How can a small helical protein grip a surface where a few greasy side chains lie among flexible, positively charged lysines? That is the problem posed by this site on an HTH merR-type domain-containing protein, where β-strands and an adjoining loop face a 65-residue minibinder.

Target sequence: MISKKPIANKFYKYAGSIVKIKKISKLKNKIFIEKLTNKEIITIPYEQSEILIIRLYTVGEVAKIVERRPDTLRKYERKNLIPSASKFGDEYPGYASWRYYDESAVYEMVEFFNQRTQGRPITQSSIGVSNKIKLLDQKIKLHR

Starting binder: SSEEERRRRMIRAIEREIRRLEEEYEELVKEALQNGKTLDEELERKFEERHKSLMKRLRALKAQQ

All structures and outcomes here are computed predictions, and none has been checked by experiment.

The strands carry target K22, K23, S25, K30, F32, I41 and T43, and the loop carries target L27 and K28. Residues introduced without the word "target" belong to the binder, which meets the site with positions 22 to 34 of helix 1 and 44 to 52 of helix 2. Each variant is made from the running best, initially the starting binder.

On helix 1, E26 forms a salt bridge with target K30 and contacts target F32 and T43, while binder K30 lies against target F32 and I42. On helix 2, F47 grazes target K28. So if I introduce E26V/K30I/F47S, does predicted binding go down?

Result: No, it goes up greatly, and this variant becomes the running best. V26 rests against target K30, F32 and T43, I30 covers target F32 and I41, and S47 hydrogen-bonds to target K28. Y25 loses a hydrogen bond to target S25, and Q34 leaves target I41. Nonpolar cover around target F32 may outweigh the lost salt bridge, though the three mutations cannot be judged separately.

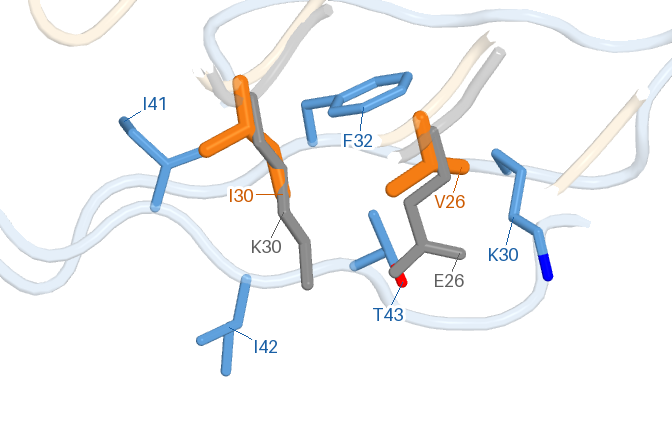
E26V and K30I beside target K30, F32, I41, I42 and T43, with old side chains gray, new ones orange and target residues blue. The close-ups each come from a single predicted structure, whose polar contacts are dashed; the text goes by what most predictions agree on, which may be fewer bonds.

E22 leans on target K28, V29 sits against target K23 and F32, and E44 pairs with the charge of target K23. Is E22D/V29T/E44Q predicted to be a gain-of-affinity change?

Result: No, it reduces predicted affinity. D22 gains a salt bridge to target K28 and T29 keeps the same neighbors, but Q44 holds target K23 by only a hydrogen bond, and V26 leaves target T43. Losing the charge at 44 may be the cost.

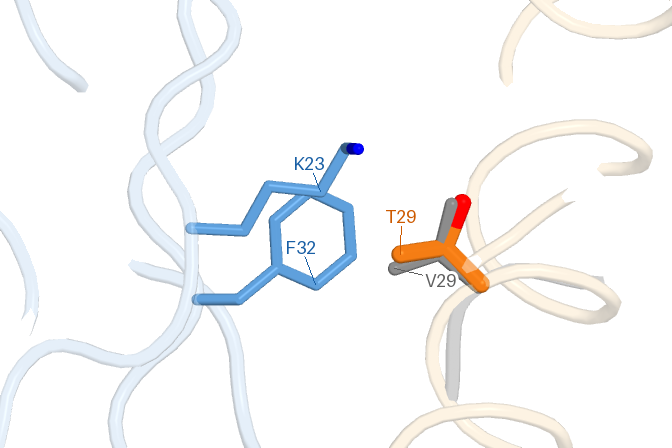
V29T beside target K23 and F32.

L33 nestles among target K22, F32 and I41, S47 hydrogen-bonds to target K28, and H51 lies on target L27 and K28. Can you determine whether L33V/S47I/H51Y retains, exceeds or falls short of the modelled binding of the running best?

Result: It falls far short, and no reliable bound arrangement is predicted. Valine may be too short to replace leucine, and isoleucine cannot make serine's hydrogen bond, but there are no contacts to confirm either idea.

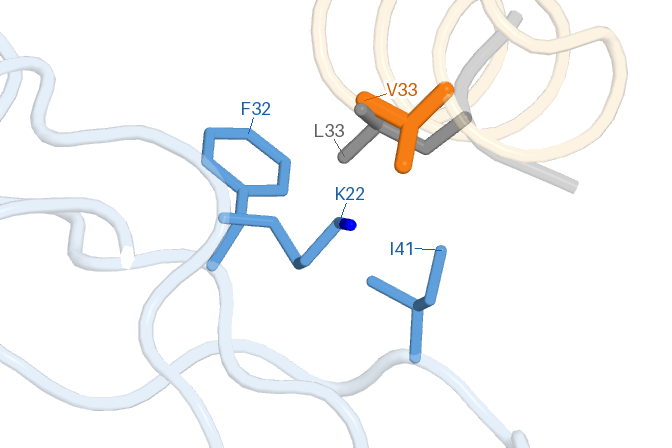
L33V beside target K22, F32 and I41.

E22 touches target K28, V26 meets target K30, F32 and T43, and H51 covers the target loop. Could you tell me whether E22Q/V26P/H51L is expected to bind less or more avidly than the running best?

Result: Much less avidly, by prediction. Q22 hydrogen-bonds to the backbone of target L27, L51 keeps the loop contacts, and E23 gains a salt bridge to target K30. However, P26 only brushes target F32. Proline lacks a backbone amide hydrogen, so it may also distort helix 1.

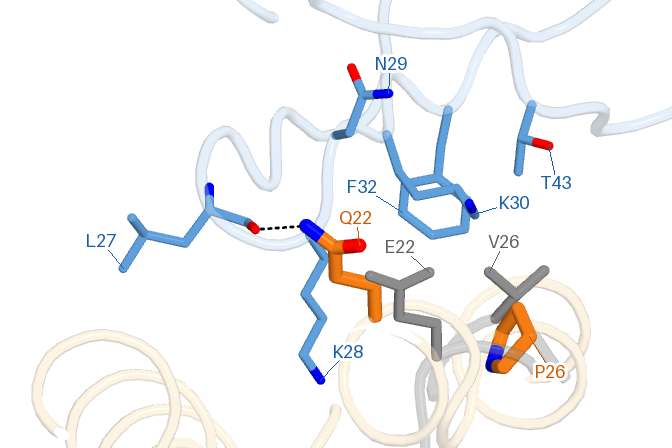
V26P and E22Q beside target L27, K28, N29, K30, F32 and T43.

Two glutamates flank the target loop, E22 against target K28 and E48 against target L27. If the binder carried E22N/E48D, would its predicted binding get stronger?

Result: Yes, it is predicted to strengthen, and both mutations are carried forward. N22 hardly reaches target K28, while D48 stays on target L27 and adds a salt bridge to target K28. The shorter acid plausibly places its charge better, although N22 may also contribute.

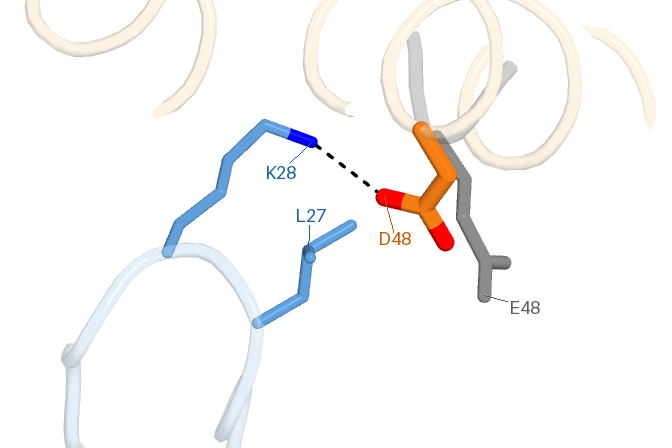
E48D beside target L27 and K28.

Y25 spans target S25, K28 and F32, E44 pairs with target K23, and S47 hydrogen-bonds to target K28. So if I introduce Y25M/E44R/S47H, does computed binding go down?

Result: Yes, computed binding drops sharply, leaving no trustworthy placement for the binder. Arginine would face a like charge on target K23, and losing both the aromatic ring and the small serine could compound the problem.

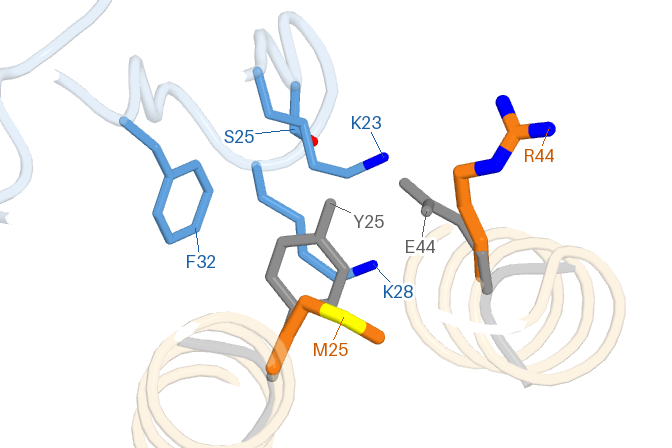
Y25M and E44R, overlaid on the earlier design's pose, beside target K23, S25, K28 and F32.

L33 contacts target K22, F32 and I41, while D48 and H51 both engage target L27 and K28. Is L33V/D48N/H51F a gain-of-affinity change in the model?

Result: No, it greatly reduces modelled affinity, and the complex is too uncertain to interpret. A shorter side chain at 33 and a missing charge at 48 are reasonable suspects, but no mutation is isolated.

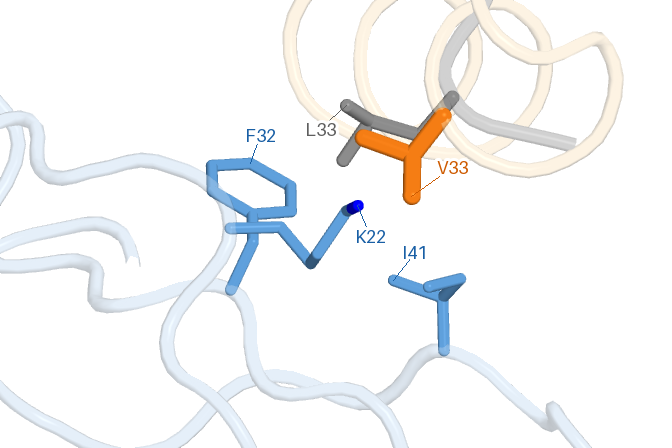
L33V, overlaid on the earlier design's pose, beside target K22, F32 and I41.

Y25 and L33 share target F32, with Y25 also reaching target S25 and K28, and L33 target K22 and I41. Does Y25W/L33F retain, exceed or fall short of the running best's predicted binding?

Result: It falls short in the prediction. W25 adds contacts with target K23 and K30, while F33 gains target K23 but loses target F32. A rigid ring at 33 may fit this patch less well than leucine does.

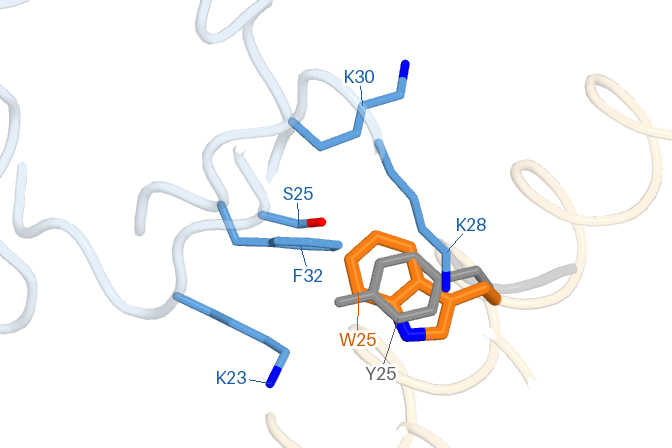
Y25W beside target K23, S25, K28, K30 and F32.

L33 sits on target F32 and I41 next to target K22, and D48 touches target L27 while pairing with target K28. Would you expect L33D/D48N to bind less or more avidly than the running best?

Result: Far less avidly in the model, which finds no convincing way to seat it. Despite the nearby lysine, aspartate probably pays heavily to shed water against a nonpolar patch, and asparagine cannot sustain the salt bridge at 48.

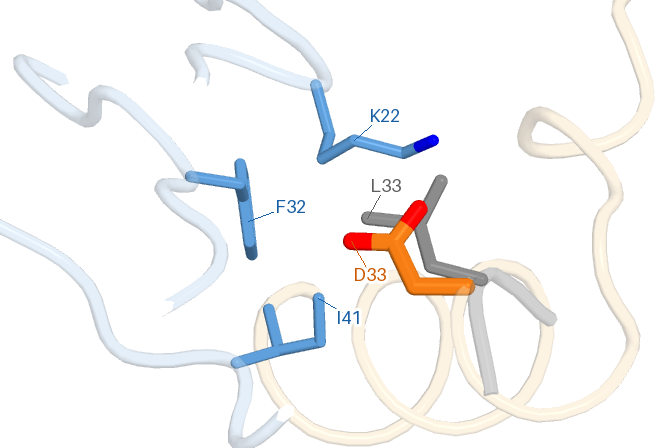
L33D, overlaid on the earlier design's pose, beside target K22, F32 and I41.

Y25 touches target S25, K28 and F32, and S47 bonds to target K28. T38, in the binder's loop, has no lasting target contact. If the binder carried Y25W/T38E/S47Y, would modelled binding get stronger?

Result: No, modelled binding stays about the same, and the running best stands. W25 adds target K30 and E38 remains unengaged, while Y47 merely skims target K28 and V26 leaves target T43. Broader packing may be offsetting the lost hydrogen bond.

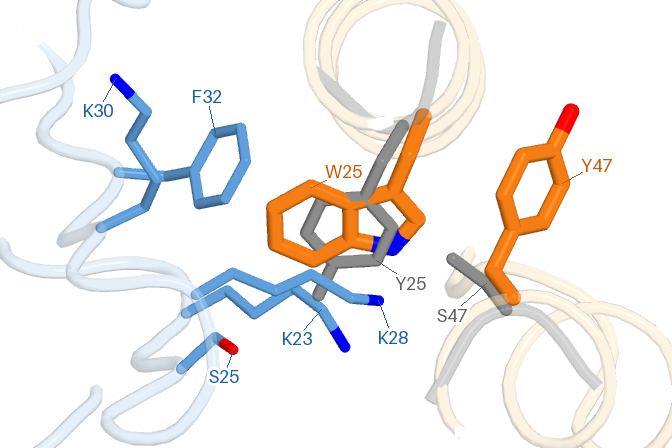
Y25W and S47Y beside target K23, S25, K28, K30 and F32.

V29 lies on target K23 and F32, E44 pairs with target K23, and K52 rests on target L27. So if I introduce V29T/E44D/K52R, does predicted binding go down?

Result: No, it holds roughly steady, and the mutations are not kept. All three positions retain their partners, while Q34 gains target I41 and V26 loses target T43. Preserving shape at 29 and charge at 44 seems sufficient, which suggests that V29T was not the main problem in E22D/V29T/E44Q.

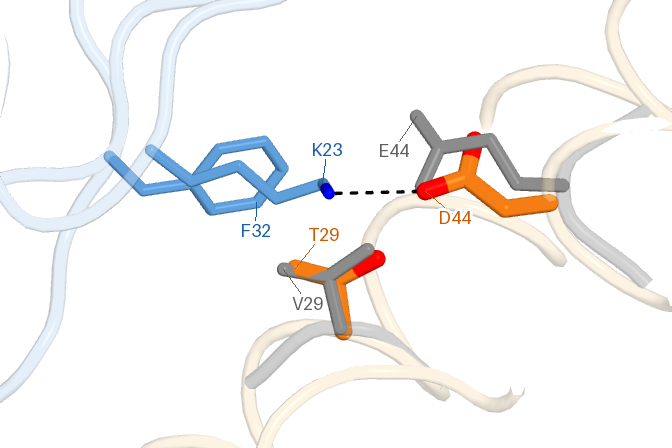
V29T and E44D beside target K23 and F32.

Y25 covers target S25, K28 and F32, E44 bridges to target K23, and H51 lies along target L27 and K28. Is Y25W/E44D/H51F predicted to be a gain-of-affinity change?

Result: Yes, predicted affinity improves, and this becomes the running best. W25 extends to target K30, D44 keeps the salt bridge, and F51 keeps both loop contacts, although V26 loses target K30 and T43. The larger, greasier rings may better cover the target's leucine and the hydrocarbon stems of its lysines. Y25W and E44D each appear in a neutral variant, which hints at a role for H51F without isolating it.

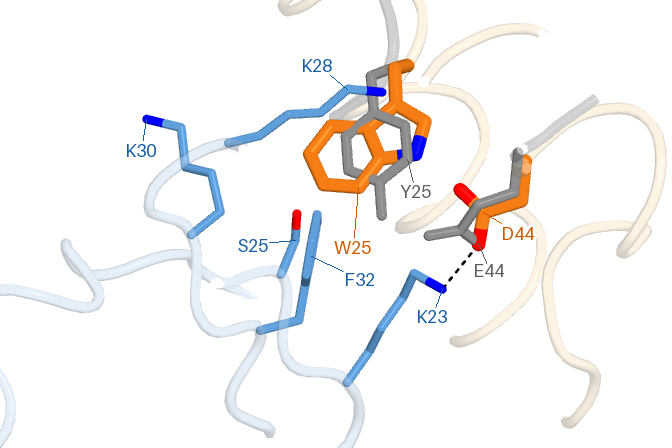
Y25W and E44D beside target K23, S25, K28, K30 and F32.

N22 grazes target K28, V26 now touches only target F32, and D44 pairs with target K23. Can you determine whether N22K/V26D/D44E retains, exceeds or falls short of the running best's computed binding?

Result: Computed binding falls short. K22 hydrogen-bonds to the backbone of target K28, D26 gains a salt bridge to target K30, and E44 keeps its partner. Meanwhile W25 loses target S25, K30 and F32, so the new polar contacts apparently fail to repay the lost aromatic packing.

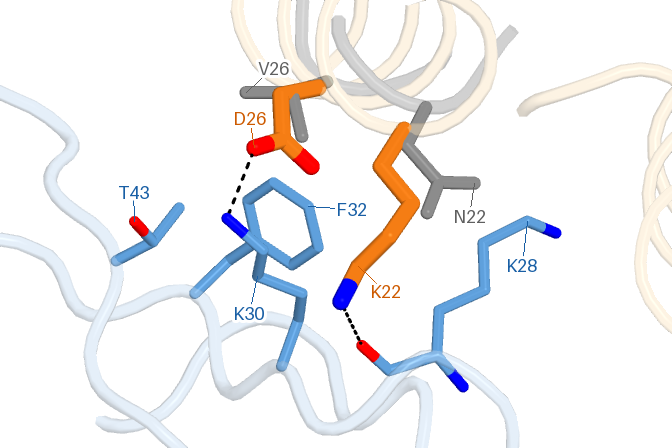
V26D and N22K beside target K28, K30, F32 and T43.

V26 abuts target F32, while D48 and F51 hold target L27 and K28. Could you tell me whether V26F/D48I/F51D is predicted to bind less or more avidly?

Result: Much less avidly, according to the model. F26 reaches target F32 and T43, I48 keeps only target L27, and D51 takes over the salt bridge to target K28. N22 and Q34 even gain hydrogen bonds, so the contacts do not readily explain the loss. Perhaps the acid and the nonpolar group on helix 2 cannot trade places.

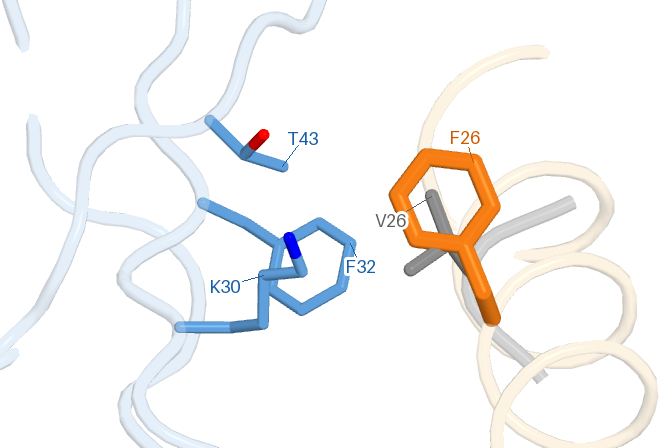
V26F beside target K30, F32 and T43.

V29 meets target K23 and F32, L33 meets target K22, F32 and I41, and F51 covers the target loop. If the binder carried V29E/L33I/F51L, would its predicted binding get stronger?

Result: No, it is predicted to weaken severely, with no dependable bound structure. Glutamate would bring a charge against target F32, and β-branched isoleucine may not fit where leucine does. The smaller side chain at 51 could also matter.

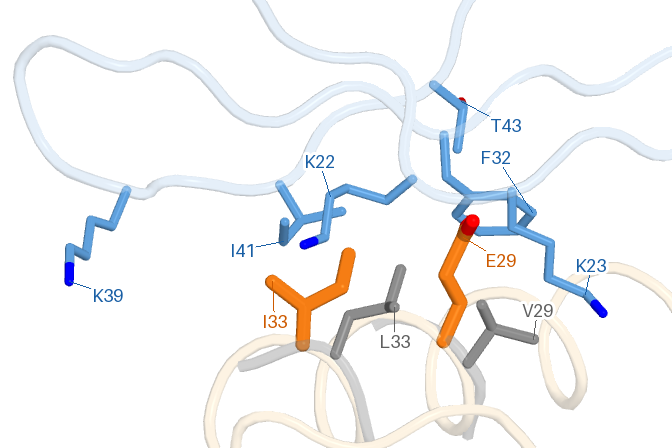
L33I and V29E, overlaid on the earlier design's pose, beside target K22, K23, F32, K39, I41 and T43.

L33 lies among target K22, F32 and I41, D44 pairs with target K23, and F51 rests on target L27 and K28. So if I introduce L33M/D44E/F51A, does modelled binding go down?

Result: Yes, modelled binding drops. M33 keeps leucine's partners and adds target K23, and E44 keeps the salt bridge. However, A51 scarcely reaches target K28, and I30 loses target I41. Although M55 now touches target L27, removing the ring probably leaves the loop less well covered.

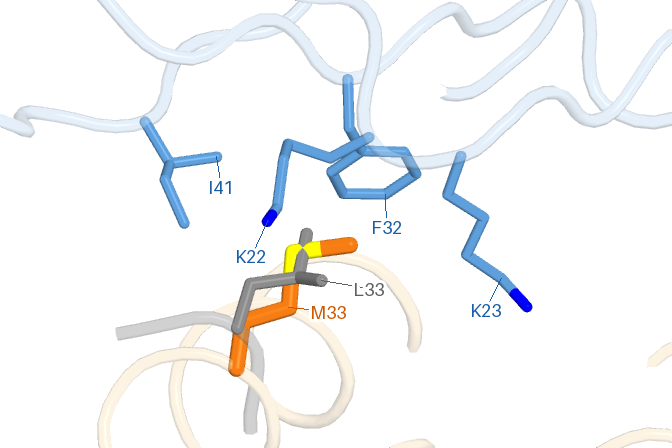
L33M beside target K22, K23, F32 and I41.

The best design overall carries E22N/Y25W/E26V/K30I/E44D/F47S/E48D/H51F. It is predicted to bind far better than the starting binder, and its interface is modelled with confidence.

Final binder: SSEEERRRRMIRAIEREIRRLNEEWVELVIEALQNGKTLDEELDRKSDERFKSLMKRLRALKAQQ

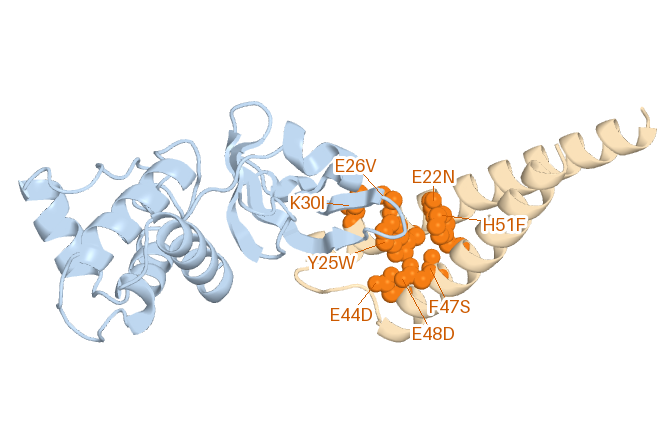
The whole final complex, with the target pale blue, the binder pale orange and side chains that differ from the start as orange spheres.

The predictions favor a nonpolar face on helix 1 gathered around target F32: a large aromatic at 25, compact uncharged side chains at 26 and 29, isoleucine at 30 and leucine at 33, the last two also covering target I41. Every variant that replaces L33 fares worse, though each carries other mutations too.

On helix 2, they favor acids at 44 and 48 to meet target K23 and K28, a small hydrogen-bonding residue at 47, and phenylalanine at 51 across target L27 and K28, with K52 alongside.

They argue against proline or acids within the nonpolar face, neutralizing or reversing the charges at 44 and 48, and small or charged residues at 51. Salt bridges to this target's lysines appear most useful when they leave the nonpolar packing intact.